# Minibinder design against a Stenotrophomonas immunity protein 40 domain

The target was an Immunity protein 40 domain-containing protein from Stenotrophomonas.

Target sequence: MNVVQYVWSEQIDSMLREGEFLEMLGVRNWALDRVGALDAVERLSCERIAVAGGDVYKRENGRLETTYDNWYCNRNDGEQMSEYIERSVDIARNYISKYPGSDSIVFFSLVPVAQ

Starting binder: MLYEQFSFASFAILYNEAAREGDEEAVLETLRRFLARQYRHGGLSPSEYKRLLDEYTDEIEKAFEEETDPAGRMAALRAIMESVLRFFREKKRQ

The two are predicted to dock like this:
Amino acid sequence: MNVVQYVWSEQIDSMLREGEFLEMLGVRNWALDRVGALDAVERLSCERIAVAGGDVYKRENGRLETTYDNWYCNRNDGEQMSEYIERSVDIARNYISKYPGSDSIVFFSLVPVAQ
Amino acid sequence: MLYEQFSFASFAILYNEAAREGDEEAVLETLRRFLARQYRHGGLSPSEYKRLLDEYTDEIEKAFEEETDPAGRMAALRAIMESVLRFFREKKRQ
Repeated sequence: MNVVQYVWSEQIDSMLREGEFLEMLGVRNWALDRVGALDAVERLSCERIAVAGGDVYKRENGRLETTYDNWYCNRNDGEQMSEYIERSVDIARNYISKYPGSDSIVFFSLVPVAQ
Repeated sequence: MLYEQFSFASFAILYNEAAREGDEEAVLETLRRFLARQYRHGGLSPSEYKRLLDEYTDEIEKAFEEETDPAGRMAALRAIMESVLRFFREKKRQ
């Protein structure tokens, strides 16, 4: 890898970087609105990349602030990667879809499991 | 790589992986880095930072020292991690 510094990888970053970068919060990741986050989850799934968890942010006074709400799902002992991908994507989709709040205020970051 | 993201989800994921492996130094390092970052970015007062670090370090060390059963130790370590997450959620609501 020459000089380019990715957060996750070229492939994964390309799916996430349409979001807002969280550097001002000390987090090297992107936050996506609900629609964008759900789209990113499906795109990760299509590329066989699991979603091990995520964090929720809200826009307050023009800035994203952490809510401290989050979810995580580590891979289970003995779980096949294909099973983990499906389970983790389902959990992420469900969490993001059901999280309360306006689509213009609520944002999500994702933690992909790269090889 | 997850260390560099230092979100709440990444903290939980890393912490749980280290705990499952029985790697006390990795569990403690994960906690230390997480709390230090919360302090640096204004999420903790100096006294909160010192208290949380001291108390949770003691609890983690106690879990590794006193829980001889791996399953019991994992449960204790997970409860500690959940307590850390709960502190921040409750603080936000105040």

All structures and effects reported here were computed, and none was measured.

## 1. S10E, A12P, I13V, H41E

When these four binder substitutions were modeled, the complex was strongly destabilized. P12 still lay against target Y72, but proline lacks a backbone NH and may have strained helix 1. V13 kept its contacts with target A52 and N74 but no longer reached Y72 or V111. E10 moved against target V111, while E41 largely let go of target G26. The starting design remained the current lead.

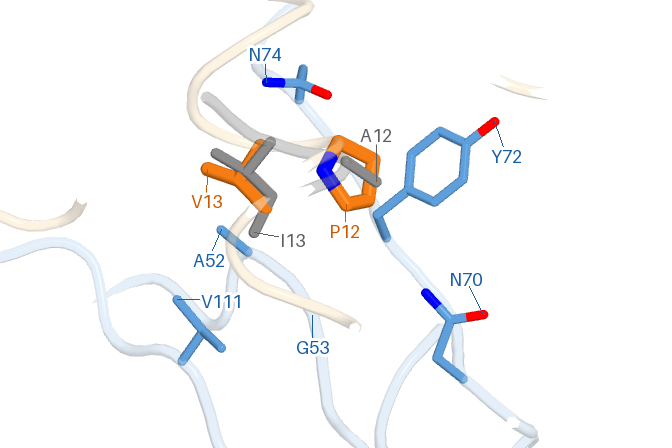
I13V and A12P near target A52, Y72, N74 and V111, with old side chains gray, new ones orange and target residues blue. Dashes in these pictures mark polar contacts in a single prediction; a bond that most other predictions lack is treated as absent in the text.

## 2. A12Y, E82Y

This pair left predicted affinity about as it was. Y12 kept alanine's contact with target Y72 and extended to N70. On helix 4, Y82 hydrogen-bonded to target Y72 as glutamate had, suggesting that this bond did not require a charge. Both rings were accommodated without evident benefit, and neither was carried forward.

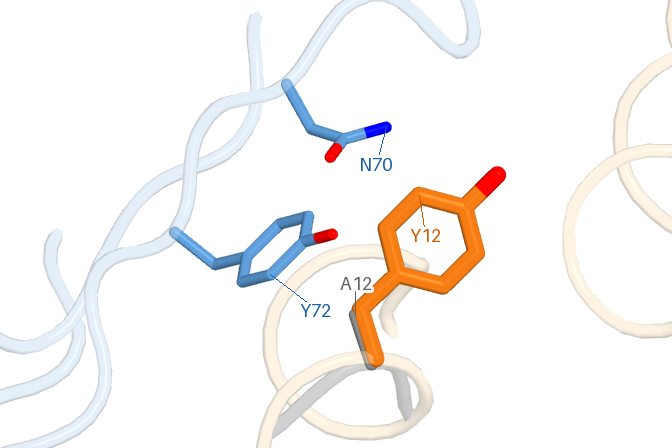
A12Y beside target N70 and Y72.

## 3. I13F, E17Q

Predicted affinity following I13F and E17Q was essentially unchanged. Isoleucine had rested against target A52, Y72 and V111. Phenylalanine lay against A52, C73 and N74 instead, preserving the hydrogen bond to N74, so the new contacts may have offset the old. Binder position 17 only grazed target N74 in either form. The current lead stayed.

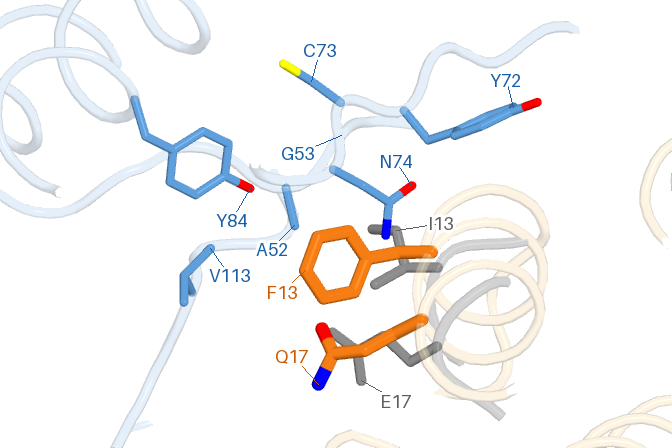
I13F and E17Q near target A52, Y72, C73 and N74.

## 4. M1Y, E17R, R37Y, K92A

With these substitutions modeled, the complex was destabilized. Y1 lost methionine's contact with target W8, and A92 offered target Y68 only a methyl group in place of lysine's long chain. Y37 preserved the hydrogen bond to the backbone of target G26, and R17 gained one to target N74. Binder I13 also drew away from target Y72. Reduced nonpolar contact may have outweighed the polar gains, and the mutant was dropped.

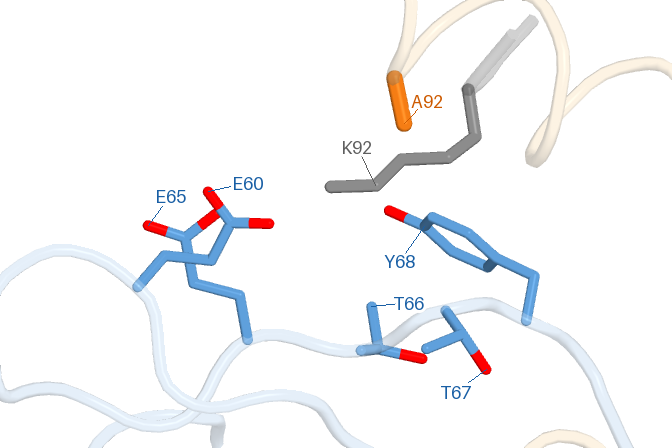
K92A near target T66, T67 and Y68.

## 5. M1W, I13G

This pair sharply weakened predicted affinity. G13 had no lasting contact with the target, giving up isoleucine's hold on A52, Y72, N74 and V111. Glycine also favors helices poorly, which may have compounded the loss. At the binder's N-terminus, W1 merely brushed target R28, and positions 1, 2 and 5 all left target W8. Neither substitution was kept.

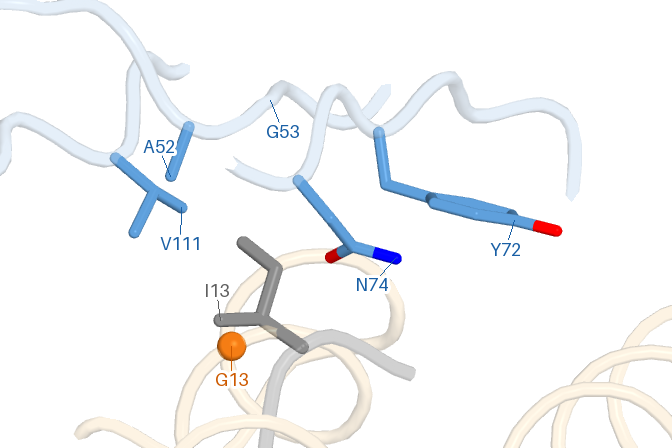
I13G facing target A52, Y72, N74 and V111.

## 6. S7H, I13L

Affinity following S7H and I13L was predicted to be lower. H7 retained serine's hydrogen bond to target D55, and L13 retained all of isoleucine's partners while settling against target N74. Farther away, binder L2 left target W8 and binder H41 left target G26. The contacts at the substituted positions did not explain the decline. The current lead was unchanged.

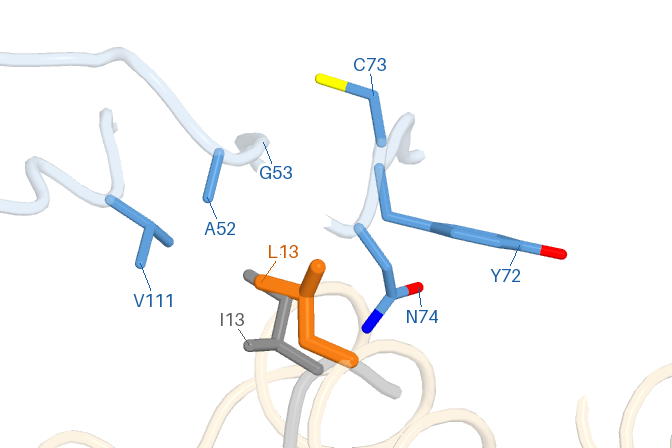
I13L among target A52, Y72, N74 and V111.

## 7. E17R, F88W

Modeling this pair gave a much less stable complex. W88 lay against target Y68, as phenylalanine had, and added a backbone hydrogen bond, while R17 made no consistent contact. Elsewhere, binder I13 lost its hydrogen bond to target N74, and the salt bridges from binder E4 and R20 to target R28 and D77 disappeared. The larger ring may have shifted the binder, although its effect was not isolated. The mutant was discarded.

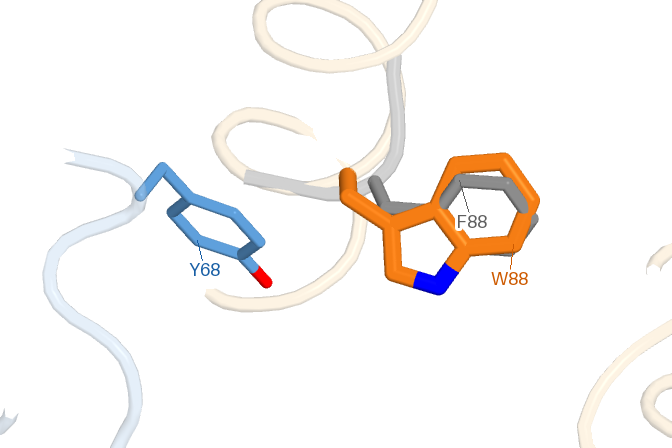
F88W beside target Y68, with the old binder laid onto the new pose.

## 8. E4W, Q5D, S7F, R20W

These substitutions greatly reduced predicted affinity, and the binder could not be placed reliably. In the current lead, E4 and R20 had formed salt bridges with target R28 and D77, Q5 had lain against target V7, W8 and R28, and S7 had hydrogen-bonded to target D55. Phenylalanine could not replace that serine's hydroxyl, but without a dependable structure any explanation was tentative. Nothing was carried forward.

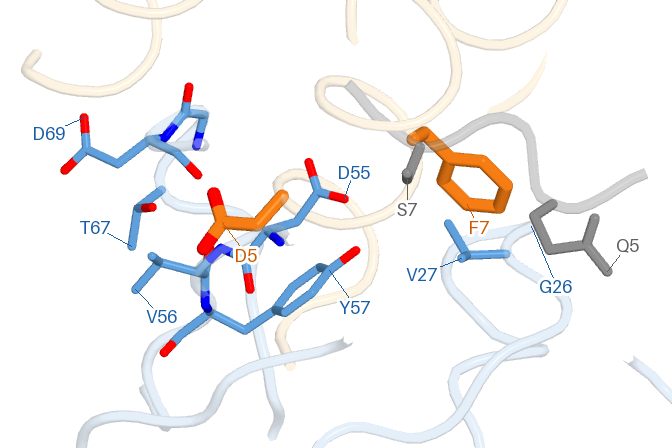
Q5D and S7F near target V27, D55 and Y57, with the mutant laid onto the earlier design's pose.

## 9. A9I, R20Y

Predicted affinity after A9I and R20Y was far lower. A9 had sat against target G54, with a backbone hydrogen bond to D55. Isoleucine kept both and spread onto G53, Y72 and V111, but binder A12 and I13 lost contact with target Y72. The branched side chain may have wedged helix 1 away from the target strands. Y20 also gave up arginine's bonds to target R75 and D77. The current lead stood.

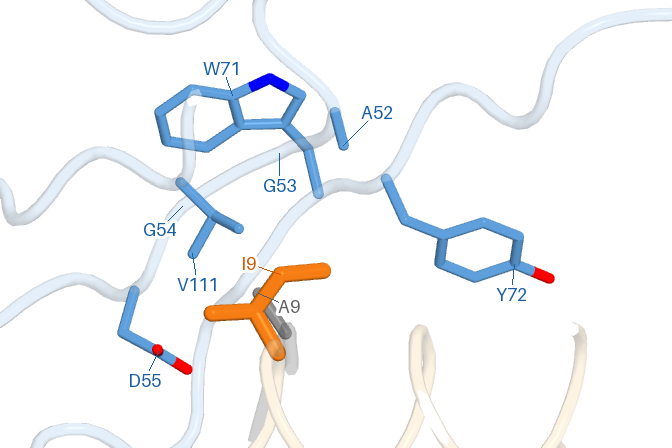
A9I against target G53, G54, D55, Y72 and V111.

## 10. Q5T, I13V

When this pair was modeled, the complex was stabilized. T5 gave up target V7, stayed against W8 and R28, and formed a new backbone-to-backbone hydrogen bond with R28. Threonine favors extended backbones, which may have suited this pairing of loops.

V13 kept target A52 and the hydrogen bond to N74 while releasing Y72 and V111, and binder N16 gained a hydrogen bond to N74. Valine had behaved similarly in mutant 1, so that setback probably arose from its companions. Both substitutions were carried forward in the new current lead.

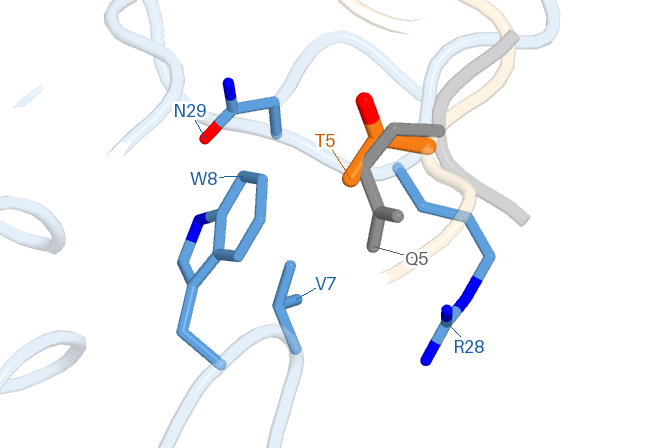
Q5T beside target V7, W8, R28 and N29.

## 11. M81Y, R89M

These helix 4 substitutions weakened predicted affinity. Y81 lost the contact that flexible methionine had made with target Y72, whereas M89 stayed against target Y68 as arginine had. Binder N16 and E17 also lost hydrogen bonds to target N74. A rigid ring at position 81 may have fitted poorly, though the lost charge at 89 could also have mattered. Neither was kept.

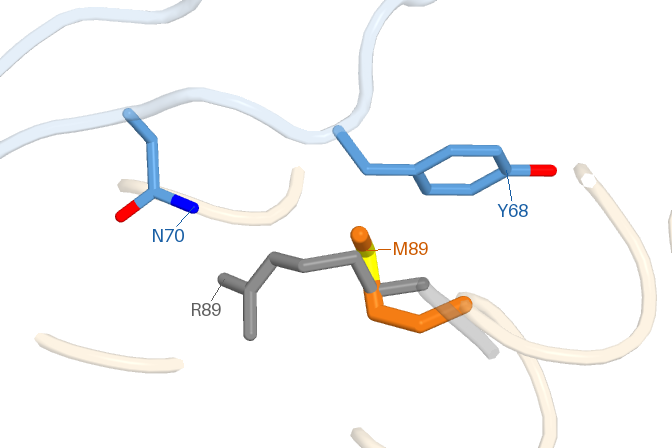
R89M near target Y68 and N70.

## 12. E4K, A9H, V13S, R78L

Predicted affinity following these substitutions fell steeply, and no trustworthy binding mode emerged. Histidine was much larger than the alanine that had fitted against target G53 and G54, echoing the possible crowding by A9I. Serine put a polar group where valine had met target A52. Binder E4 and R78 had only skirted target R28 and Y72, respectively, making them less obvious causes. The current lead was retained.

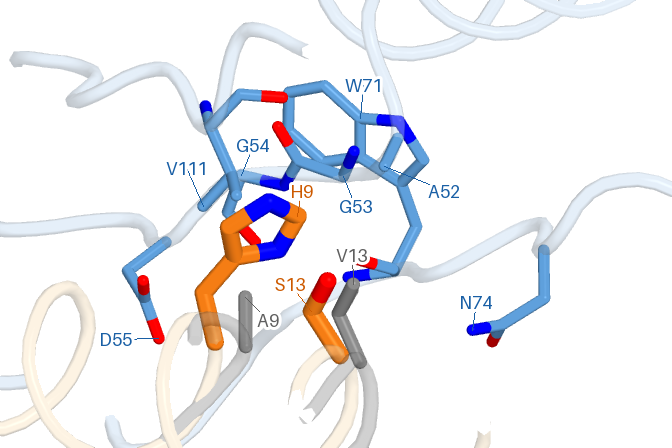
A9H and V13S near target A52, G53, G54 and D55, with the mutant laid onto the earlier design's pose.

## 13. S10K, A12Q, V13L, R20K

In the model, these substitutions markedly destabilized the complex. Q12 added a hydrogen bond to target N70, L13 reached target Y72 and V111, and K10 stayed peripheral. K20 kept the salt bridge to target D77 but lost the bond to the R75 backbone. Meanwhile, binder M81 and E82 left target Y72, and binder T5 lost its backbone pairing with target R28. Added bulk on helix 1 may have displaced these contacts, and the mutant was dropped.

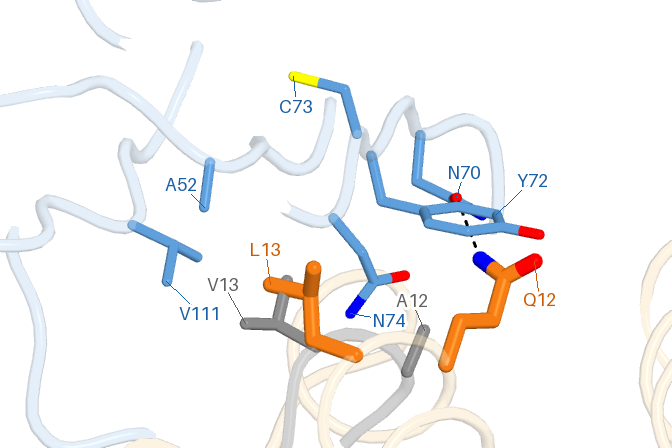
V13L and A12Q near target A52, N70, Y72 and N74.

## 14. V13P, K92L

This pair severely weakened predicted affinity, leaving the binder's position uncertain. Proline could have distorted helix 1 just where V13 had met target A52 and N74. Leucine might have mimicked the way K92 lay against target Y68, but its side chain could not hydrogen-bond to the backbone of target T66. Neither was carried forward.

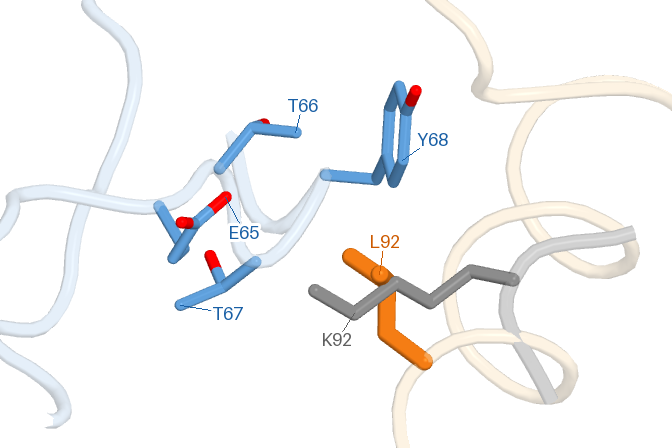
K92L near target T66, T67 and Y68.

## 15. E82Q, F88T

Affinity following E82Q and F88T was computed to be much lower. Q82 lost glutamate's hydrogen bond to target Y72, and small, polar T88 no longer reached target Y68. Helix 4 thus loosened its hold on both tyrosines, a plausible cause of the decline. Binder T5 also lost its backbone bond to target R28. The current lead stayed.

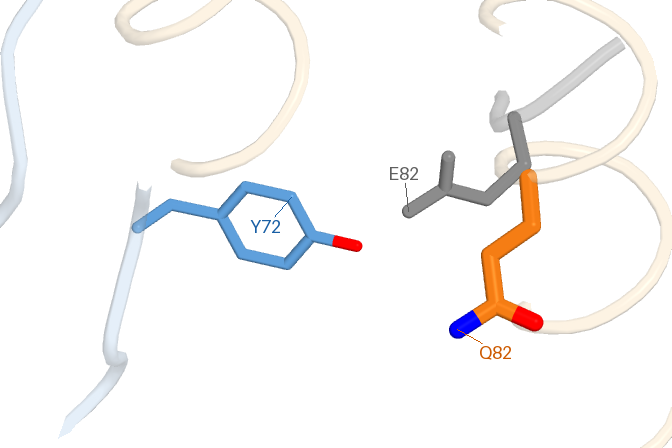
E82Q beside target Y72.

## 16. S7D, F8Y, S10Q, A12I

The modeled complex was greatly destabilized by these substitutions. D7 gained a hydrogen bond to target Y57 but replaced serine's bond to D55 with a probably repulsive pairing of negative charges. Y8 stayed against target Y68 but lost its backbone bond to D55. Q10 reached target W8 and V111, and I12 remained against target Y72, from which binder M81 and E82 withdrew. The binder T5 backbone bond was lost again, and the mutant was discarded.

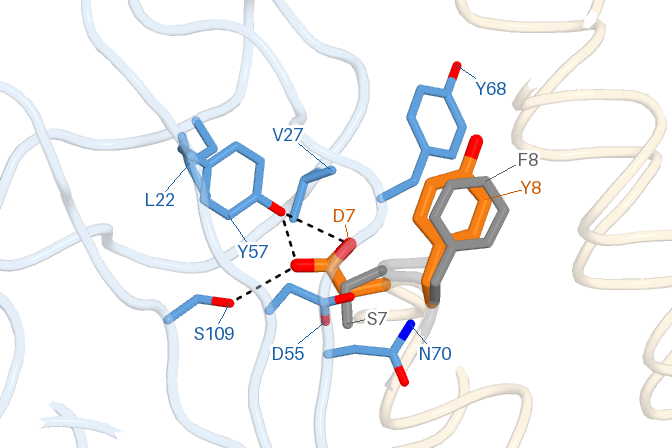
S7D and F8Y near target V27, D55, Y57 and Y68.

## 17. L2F, F6Y, F8L, R20I

These substitutions left predicted affinity roughly level. F2 rested against target V113 as leucine had, and Y6 remained marginal near target G26 and V27. L8 preserved the backbone bond to target D55 and the contact with Y68, adding N70. I20 lost arginine's bonds to target R75 and D77, suggesting that these were dispensable or offset by gains elsewhere. The current lead was unchanged.

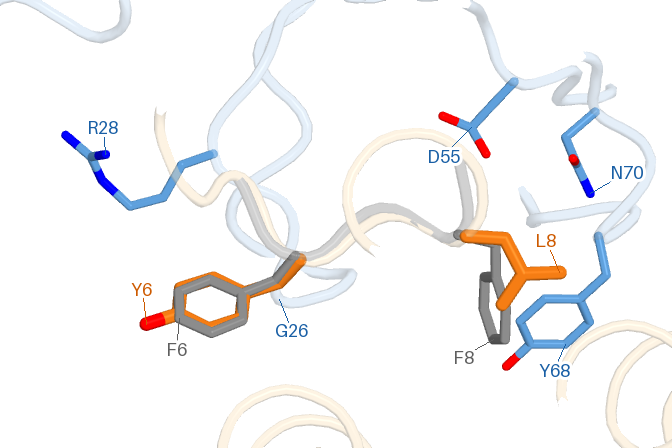
F8L and F6Y near target G26, R28, D55, Y68 and N70.

## 18. T5F, N16T, F88V, K92S

Predicted affinity dropped sharply with these substitutions. F5 lost threonine's contact with target W8 and its backbone pairing with R28. T16 touched target N74 without hydrogen-bonding to it. V88 fell short of target Y68, as T88 had, and S92 traded the bond to the target T66 backbone for one to Y68. With losses spread across the interface, no single cause could be assigned. None was kept.

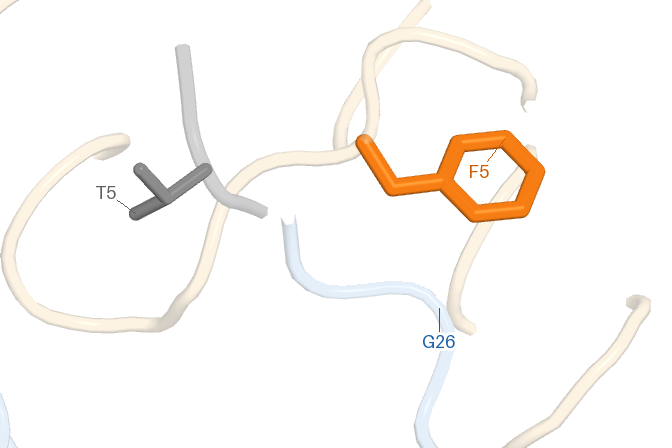
T5F near target G26, with the old binder laid onto the new pose.

## 19. M1N, Y3P, R20Q, T57S

When these substitutions were modeled, the complex became more stable. P3 kept tyrosine's contact with target W8 and may have stiffened the binder's N-terminal loop. Q20 preserved the hydrogen bond to the backbone of target R75, shedding both the salt bridge to D77 and a like-charge encounter with R75. Binder N1 and S57 made no lasting target contact. The gain could not be credited to any one substitution, and all four entered the current lead.

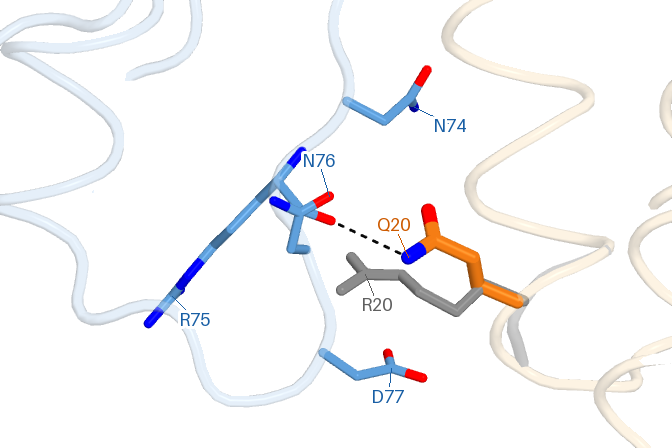
R20Q beside target N74, R75, N76 and D77.

## What the predictions favor

Mutant 19 was the best design overall, carrying M1N, Y3P, Q5T, I13V, R20Q and T57S. It had a confidently modeled interface and higher predicted affinity than the starting binder.

Final binder: NLPETFSFASFAVLYNEAAQEGDEEAVLETLRRFLARQYRHGGLSPSEYKRLLDEYSDEIEKAFEEETDPAGRMAALRAIMESVLRFFREKKRQ

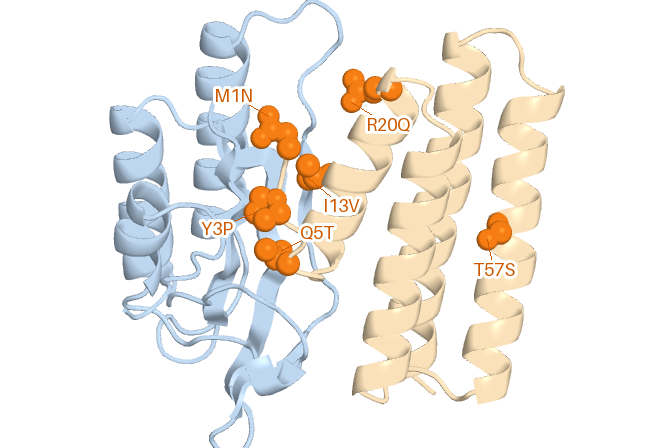
The final complex, with the target pale blue, the binder pale orange and side chains that differ from the start shown as orange spheres.

Most preferences were inferred from combined substitutions. In the binder's N-terminal loop, the predictions favored P3 and T5 against target W8, with T5 pairing to the target R28 backbone, and a small, neutral hydrogen-bond donor at position 7 for target D55.

On helix 1, they favored phenylalanine or leucine at position 8 against target Y68, alanine at 9 against target G54, and backbone bonds from both to D55. Position 12 accepted alanine or tyrosine beside target Y72. Position 13 suited a hydrophobic residue against target A52, with valine in the best design and leucine faring less well. Neutral amides at 16 and 20 served target N74 and the R75 backbone.

On helix 4, the predictions favored M81 and a hydrogen-bonding partner at 82 for target Y72, with F88, R89 and K92 gathered around target Y68. Every mutant that replaced F88 fared much worse. The predictions also argued against proline or glycine at the helix 1 contacts, bulk at positions 9 and 10, and negative charge beside target D55. Extra local contacts were a poor guide when those elsewhere slipped away.